# Mutating a minibinder against UPF0122 protein XD52_0841

Our target is the bacterial UPF0122 protein XD52_0841.

Target sequence: MKVDRFFVCLLIDFYGGLLTPNQREIMKLYYEDDLSLGEIAEEFGISRQAVYYTLKRGLNRLKRIEEKLGLVKRFIEHFTLFEEIKREIDAVLNGLPYESRVKLEAILGKIDGLIERGDLLV

Starting binder: SGEQQKLFDEIKSKAKKLLRAGNPDAEEVKRLLKKAMILMAAYAYLMGGSDSDSDSDSDSGSNLSPEEKEKIRERYVSLLRGVLSRVRRIANQ

Structure prediction before any mutation:
Amino acid sequence: MKVDRFFVCLLIDFYGGLLTPNQREIMKLYYEDDLSLGEIAEEFGISRQAVYYTLKRGLNRLKRIEEKLGLVKRFIEHFTLFEEIKREIDAVLNGLPYESRVKLEAILGKIDGLIERGDLLV
Amino acid sequence: SGEQQKLFDEIKSKAKKLLRAGNPDAEEVKRLLKKAMILMAAYAYLMGGSDSDSDSDSDSGSNLSPEEKEKIRERYVSLLRGVLSRVRRIANQ
């Protein structure tokens, strides 16, 4: 089953340190920067087939790590929950007095900070 | 793919142009591009994580409801438009 390309970008962010530097860079060029196999092959001075094999092995390794640890799925689950909470708060903001609105905006800011720091991984 | 993918592609294209040019707001541009990528992953998770075969006989408005899917789609399009608006503002400075 093919994993969504944006999910692969997160796998690289979370686990890319467990890949060789060249393998990680080839995967970033393909999945994040949308370079073709041919473009990457020319950049690295290797065949297109070697690029494909590097991508396939790298992706399989990241999938296996995620199967064991589940950190990306956990991050996504927490992200979607907090985005829903933010939407619910935003839906009531305009109907609130100034003091309540300021407090809820501060809470929205704290939620954004948690998501951006990745503390939801723990 | 539709509208979210088009919005993401524009965000990515504009962000890359700003980063290649050495824009003084490069860290904010990187943050916005990362946010767009997370939004796309989260959308795929919400839509692919629902049980498409279990279609609830009751049409109870679970995560599989057509109405709920459309609201999620609209919400994520709106979030991506917000990211694009921020990137455009940086580009026009």

Every structure and outcome here is a computational prediction, and none comes from an experiment.

## K16->R / R31->H

We begin with salt bridges: binder K16, in helix 1, pairs with target D33, and R31, in helix 2, with target E116. Predicted binding is greatly reduced, and the model cannot place this mutant reliably. Arginine keeps the charge while histidine is mostly neutral, so losing the E116 pairing is a plausible cause.

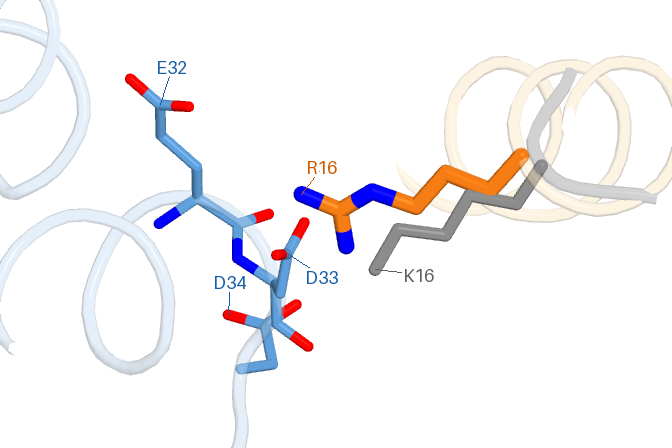
K16->R near target E32, D33 and D34, with the old side chain gray, the new one orange and the target's residues blue. Dashes in these pictures mark polar contacts in a single prediction; the text counts only contacts that most of the models share.

## K16->R / I38->V / L46->M

Now the same lysine changes along with helix 2 residues I38, which lies against target F75 and F79, and L46, against target T80. This mutant ranks far worse than the parent, the best design so far, and has no dependable pose. Valine may underfill the aromatic patch, though K16->R is common to both setbacks.

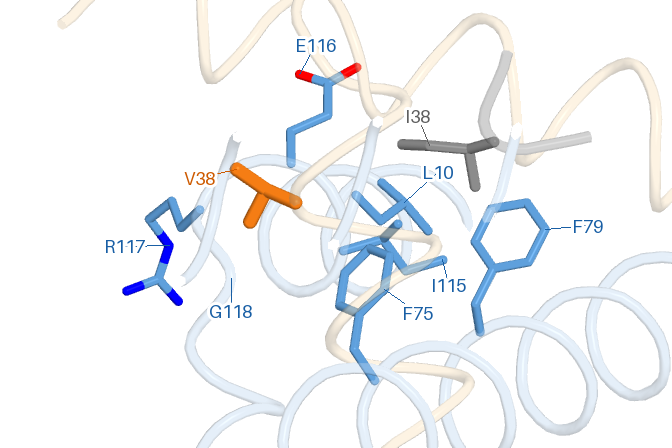
I38->V beside target L10, F75 and F79.

## K34->Q / L46->E / Y76->F

Binder K34 forms a salt bridge with target D13, L46 meets target T80, and Y76, in helix 3, grazes target F79, T80 and E83. The combination is predicted to impair binding severely, leaving the docking uncertain. Removing a positive charge and adding a negative one may suit this acid-rich surface poorly.

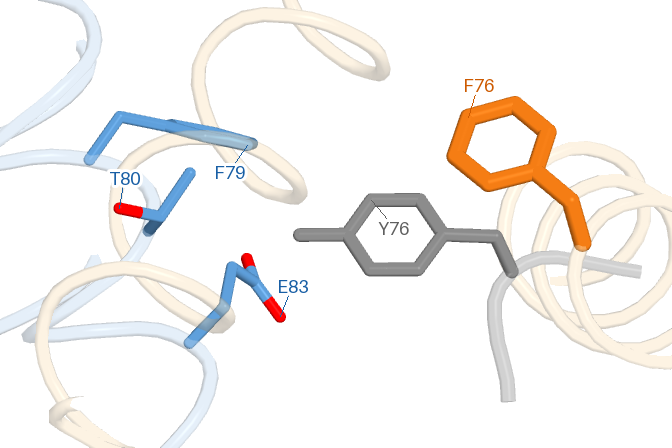
Y76->F with target F79, T80 and E83.

## M37->R / D53->N

Binder M37, in helix 2, rests on target F6, C9 and L10, while loop residue D53 makes no lasting contact. Predicted binding is greatly improved, and this mutant becomes the parent.

R37 still lies along target F6 and C9, and now reaches E32 and hydrogen-bonds to its backbone. Elsewhere, binder R75 gains a salt bridge to target D90. Arginine probably fits because its hydrocarbon stem can replace methionine while its tip donates a hydrogen bond. Still, D53->N also removes a negative charge, and we cannot divide the credit.

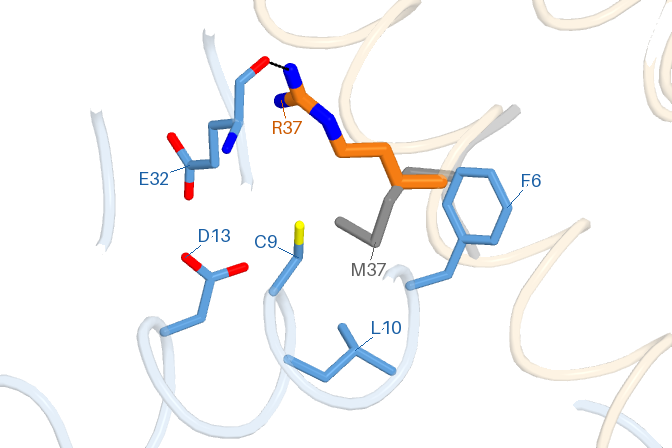
M37->R among target F6, C9, L10, D13 and E32.

## R37->I / I38->L / Y45->L

These mutations replace that arginine, the isoleucine on target F75 and F79, and Y45, which covers target I76 and E77 and hydrogen-bonds to E77. By the model, the mutant is much less likely to bind, and no clear pose emerges. Aliphatic side chains cannot supply the hydrogen bonds of R37 and Y45, which may explain the drop.

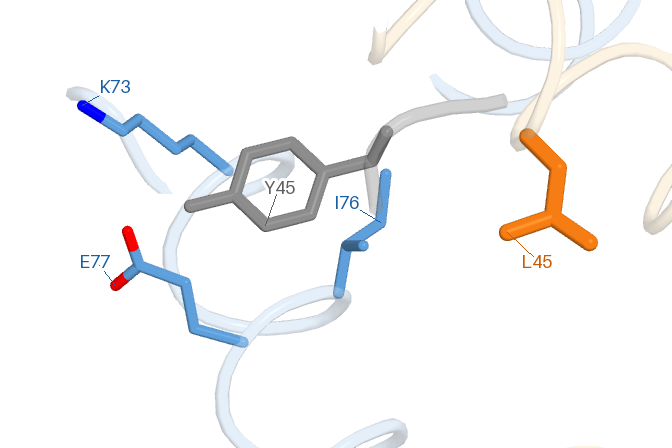
Y45->L next to target K73, I76 and E77.

## K16->I / M40->N / R75->Y

In the parent, K16 hydrogen-bonds to the backbone of target D33, M40 sits on target F6, and R75, in helix 3, forms salt bridges with target E83 and D90. The mutant scores far below the parent, with no trustworthy placement. It probably pays for losing both positive charges and some nonpolar cover for F6.

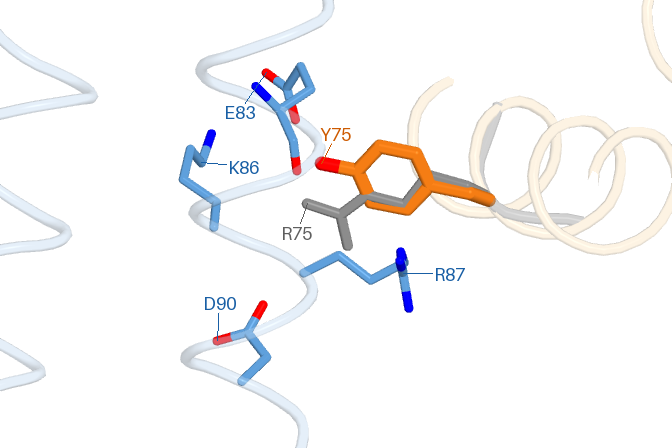
R75->Y facing target E83, K86, R87 and D90.

## K34->H / R37->Q / Y76->F

Binder K34 now only brushes target D13, and Y76 remains loosely near target F79, whereas R37 is bonded to target E32. Predicted binding falls sharply, and the model settles on no pose. I would suspect position 37, since glutamine can donate hydrogen bonds but lacks arginine's reach and charge.

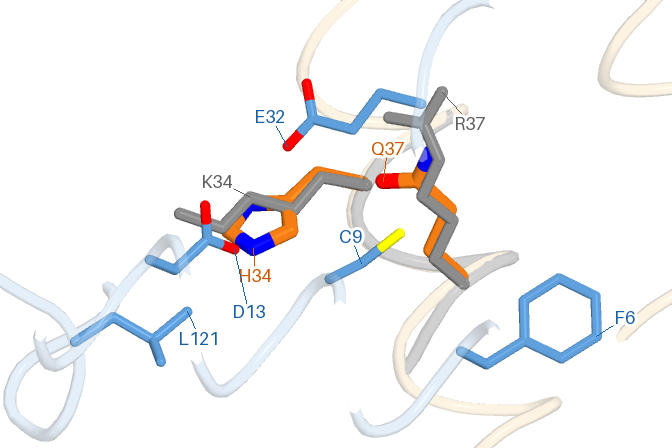
R37->Q and K34->H with target F6, C9, D13 and E32.

## R37->L / A41->M / L46->I

Alongside R37, with its bond to target E32, we change A41, which sits against target F6, and L46, on target T80. This mutant ranks much worse and cannot be docked with confidence. Leucine gives up the hydrogen bond, and methionine may be too large for the alanine's space.

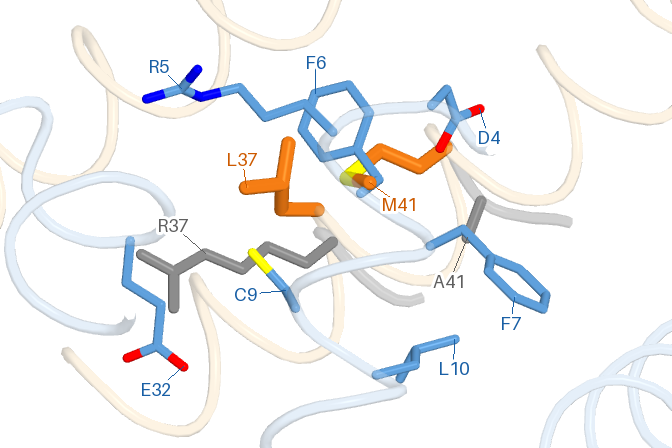
R37->L and A41->M around target F6, F7, L10 and E32.

## L19->I / A44->G / S50->V

Binder L19, in helix 1, and S50, in helix 2, have no steady partners, and A44 just skims target D4. Predicted binding is essentially unchanged, so we keep the parent. V50 picks up a contact with target F7, G44 still skims D4, and I19 stays out of contact. Perhaps the extra packing is too peripheral to matter, or glycine's cost to the helix offsets it.

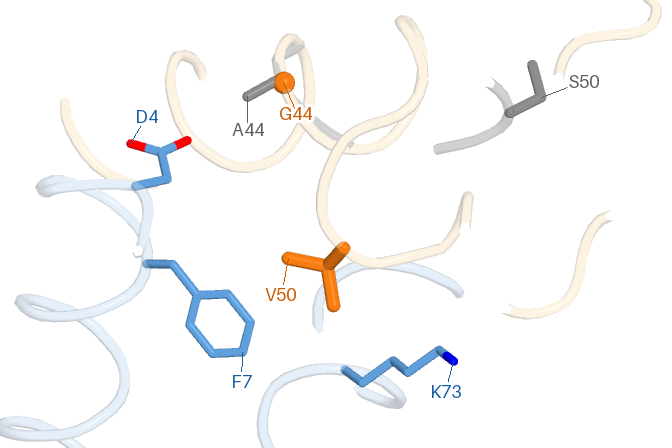
S50->V and A44->G near target D4, F7 and K73.

## L39->Q / A41->L

Both positions face target phenylalanines: L39 touches F79, and A41 touches F6. The pair is predicted to impair binding heavily, and the pose becomes unreliable. Leucine at 41 could hold the helix away from the target, although this mutant alone cannot separate that from the change at 39.

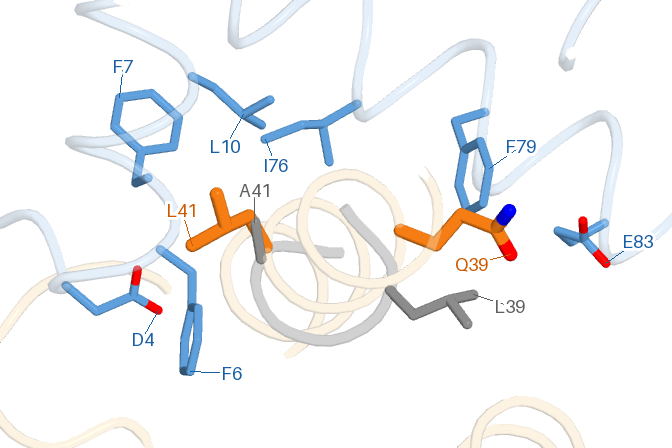
A41->L and L39->Q with target F6, L10 and F79.

## F8->H / A42->I / Y76->M

Binder F8, in helix 1, leans on target F6, A42 lies against target F79, and Y76 is at the fringe of F79. The mutant scores well below the parent. H8 keeps the F6 contact, I42 reaches target I76 as well as F79, and M76 hardly touches. But the binder shifts, so R37 loses target F6 and C9, and I38 loses F79. The bulkier I42 may act as a wedge.

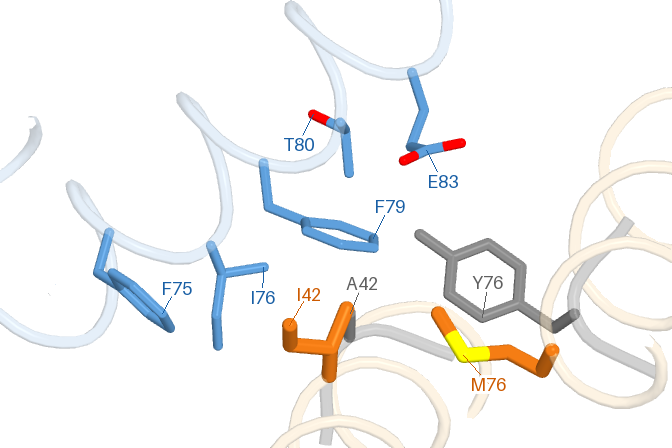
A42->I and Y76->M beside target I76, F79 and T80.

## K12->W / A44->T / L46->N

Here K12 has a salt bridge to target D34, A44 skims target D4, and L46 rests on target T80. The mutant ranks about level with the parent, which stays. T44 hydrogen-bonds to D4 and N46 to T80, but W12 only grazes the target, and binder R75 loses its salt bridges. Gains and losses may simply cancel.

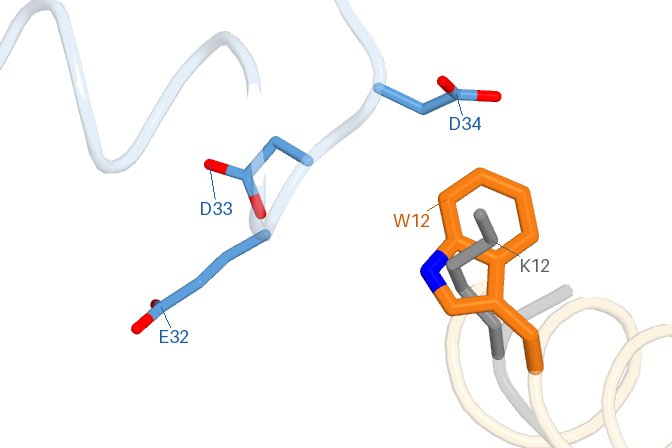
K12->W by target E32, D33 and D34.

## Y76->L / L79->Y

In helix 3, Y76 lightly touches target F79, T80 and E83, and L79 sits against E83. Predicted binding is strongly reduced. L76 has no steady contact, Y79 only brushes target E83 and R87, and binder Y45 loses its packing against target E77. Helix 3 seems to fit less snugly, and new contacts from binder A41 and A44 do not compensate.

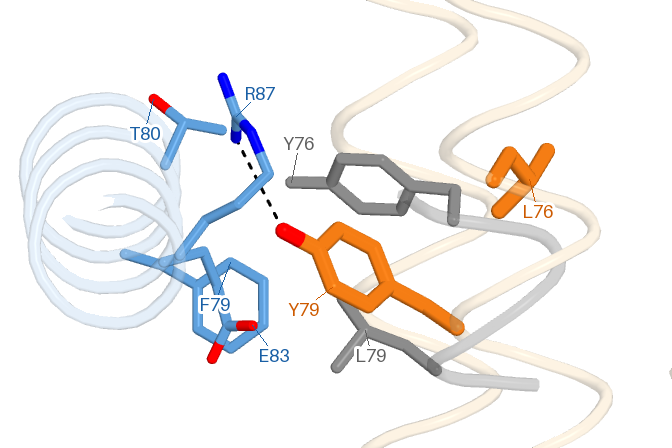
L79->Y and Y76->L with target F79, T80, E83 and R87.

## R37->A / A41->L

R37 spans target F6, C9 and E32, and A41 meets F6 one helical turn away. The model finds this mutant far less likely to bind and offers no convincing pose. Alanine cannot reach E32, and leucine may again crowd F6.

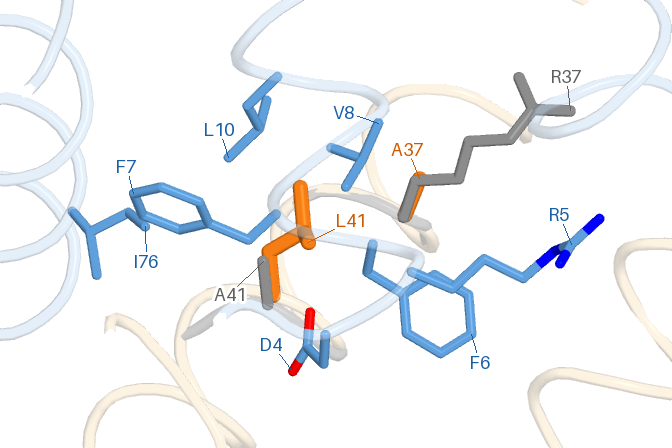
A41->L and R37->A near target F6, F7 and L10.

## I38->T / A41->L / E70->Q

I38 covers target F75 and F79, A41 meets target F6, and E70, in helix 3, has no regular partner. The mutant ranks far below the parent, with its placement uncertain. Threonine brings a hydroxyl to a nonpolar patch, which could add to crowding at 41.

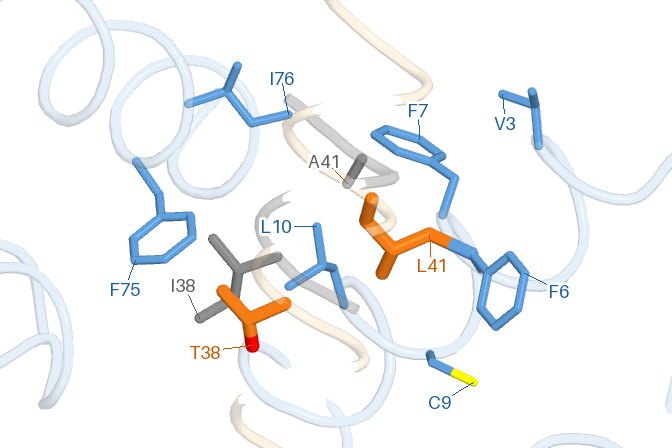
A41->L and I38->T with target F6, L10 and F75.

## K34->Y / I38->V / A41->I

Along one face of helix 2, K34 brushes target D13, I38 covers target F75 and F79, and A41 meets target F6. Predicted binding drops steeply, without a reliable pose. Methionine, leucine and now isoleucine at 41 all accompany large losses, suggesting a tight space, though none is tested alone.

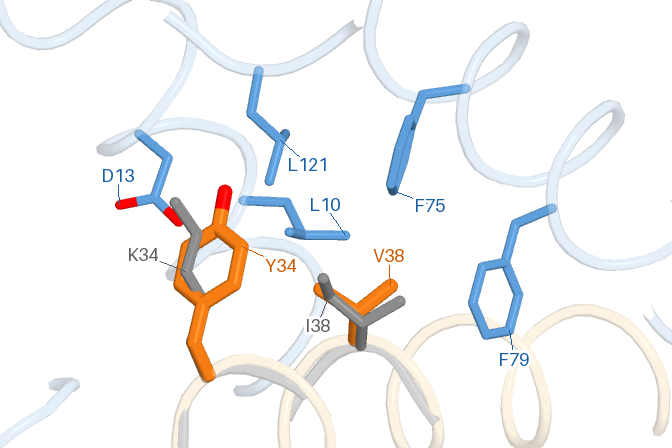
K34->Y and I38->V beside target D13, F75 and F79.

## R37->G / R86->F

Binder R37 bonds to the backbone of target E32, and R86, in helix 3, forms a salt bridge with target E116. The mutant scores far below the parent, and its docking is unresolved. Neither replacement can make those polar interactions, and glycine may also loosen helix 2.

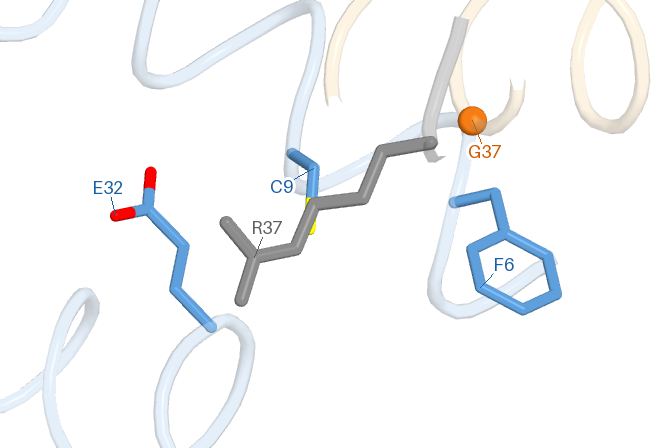
R37->G with target F6, C9 and E32.

## L39->Q / A44->K / S54->G

L39 lies on target F79, A44 skims target D4, and loop residue S54 has no steady contact. Predicted binding is improved, and this mutant becomes the parent.

K44 lies against target D4 and F6, while Q39 only grazes F79. Binder Y76 now settles on F79, and I38 reaches target D119. Lysine plausibly offers a nonpolar stem to F6 and a positive charge near D4, a combination that glycine and threonine lack, but the mutations share the credit. Since L39->Q is tolerated here, A41->L looks the likelier cause of their earlier joint loss.

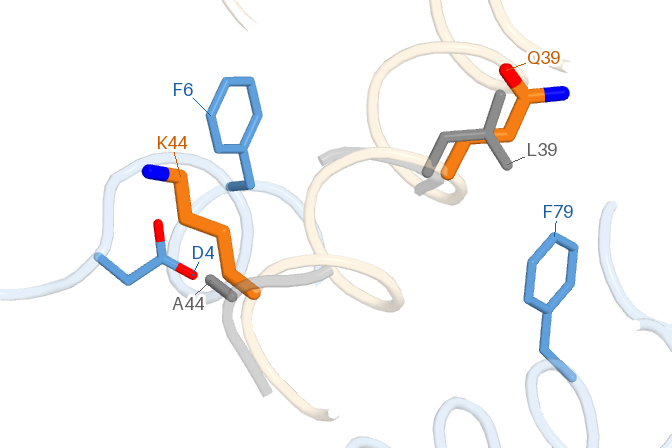
A44->K and L39->Q with target D4, F6 and F79.

## R37->H / S56->T / R75->E

R37 bonds to target E32, S56 sits in the loop without a steady partner, and R75 pairs with target E83 and D90. These mutations are predicted to impair binding greatly. H37 touches target F6 and C9 but loses E32, E75 retains only a contact with target R87, and T56 stays out of contact. Histidine is probably too short, and glutamate presumably repels the acids that arginine attracted.

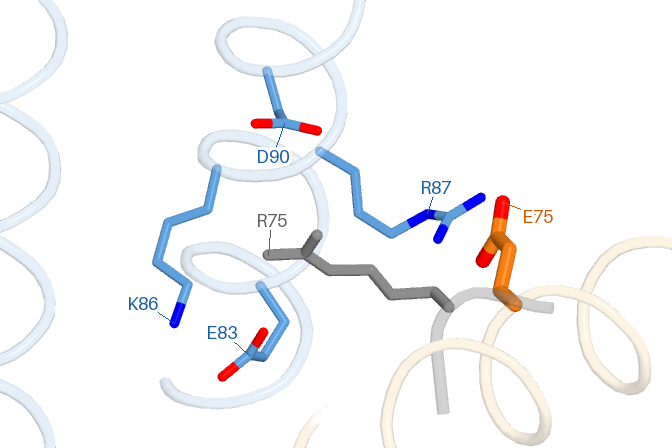
R75->E among target E83, K86, R87 and D90.

## What the predictions favor

The best design carries M37->R / L39->Q / A44->K / D53->N / S54->G. It ranks far better than the start, and its modelled interface is confident.

Final binder: SGEQQKLFDEIKSKAKKLLRAGNPDAEEVKRLLKKARIQMAAYKYLMGGSDSNGDSDSDSGSNLSPEEKEKIRERYVSLLRGVLSRVRRIANQ

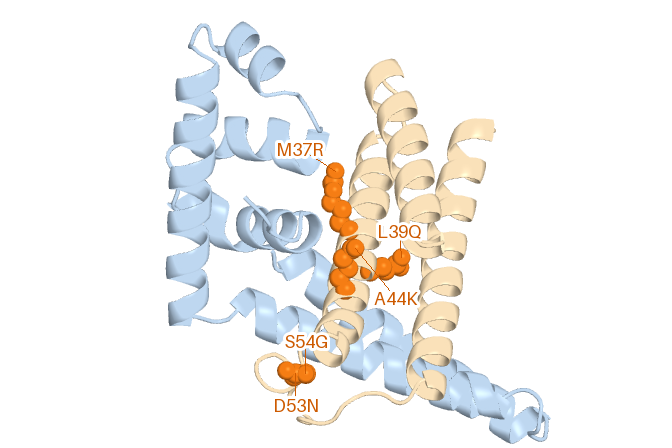
The whole final complex, with the target pale blue, the binder pale orange and side chains that differ from the start as orange spheres.

So what does this target want? The predictions favor a closely fitted helix 2, with small alanines at binder positions 41 and 42 against target F6 and F79. Around them, binder F8 and M40 cover target F6, I38 covers F75 and F79, and Y45 combines packing on I76 with a hydrogen bond to E77.

At the edges, they favor long, positive side chains: binder R37 reaching the backbone of target E32, K44 beside D4 and F6, and R75 pairing with E83 and D90. Binder positions 39 and 46 can accept a polar amide, at least in the combinations tried.

The changes to avoid are added bulk at 41 or 42, smaller side chains at 38, and replacements for R37 or R75. Because every mutant combines mutations, these preferences remain inferences.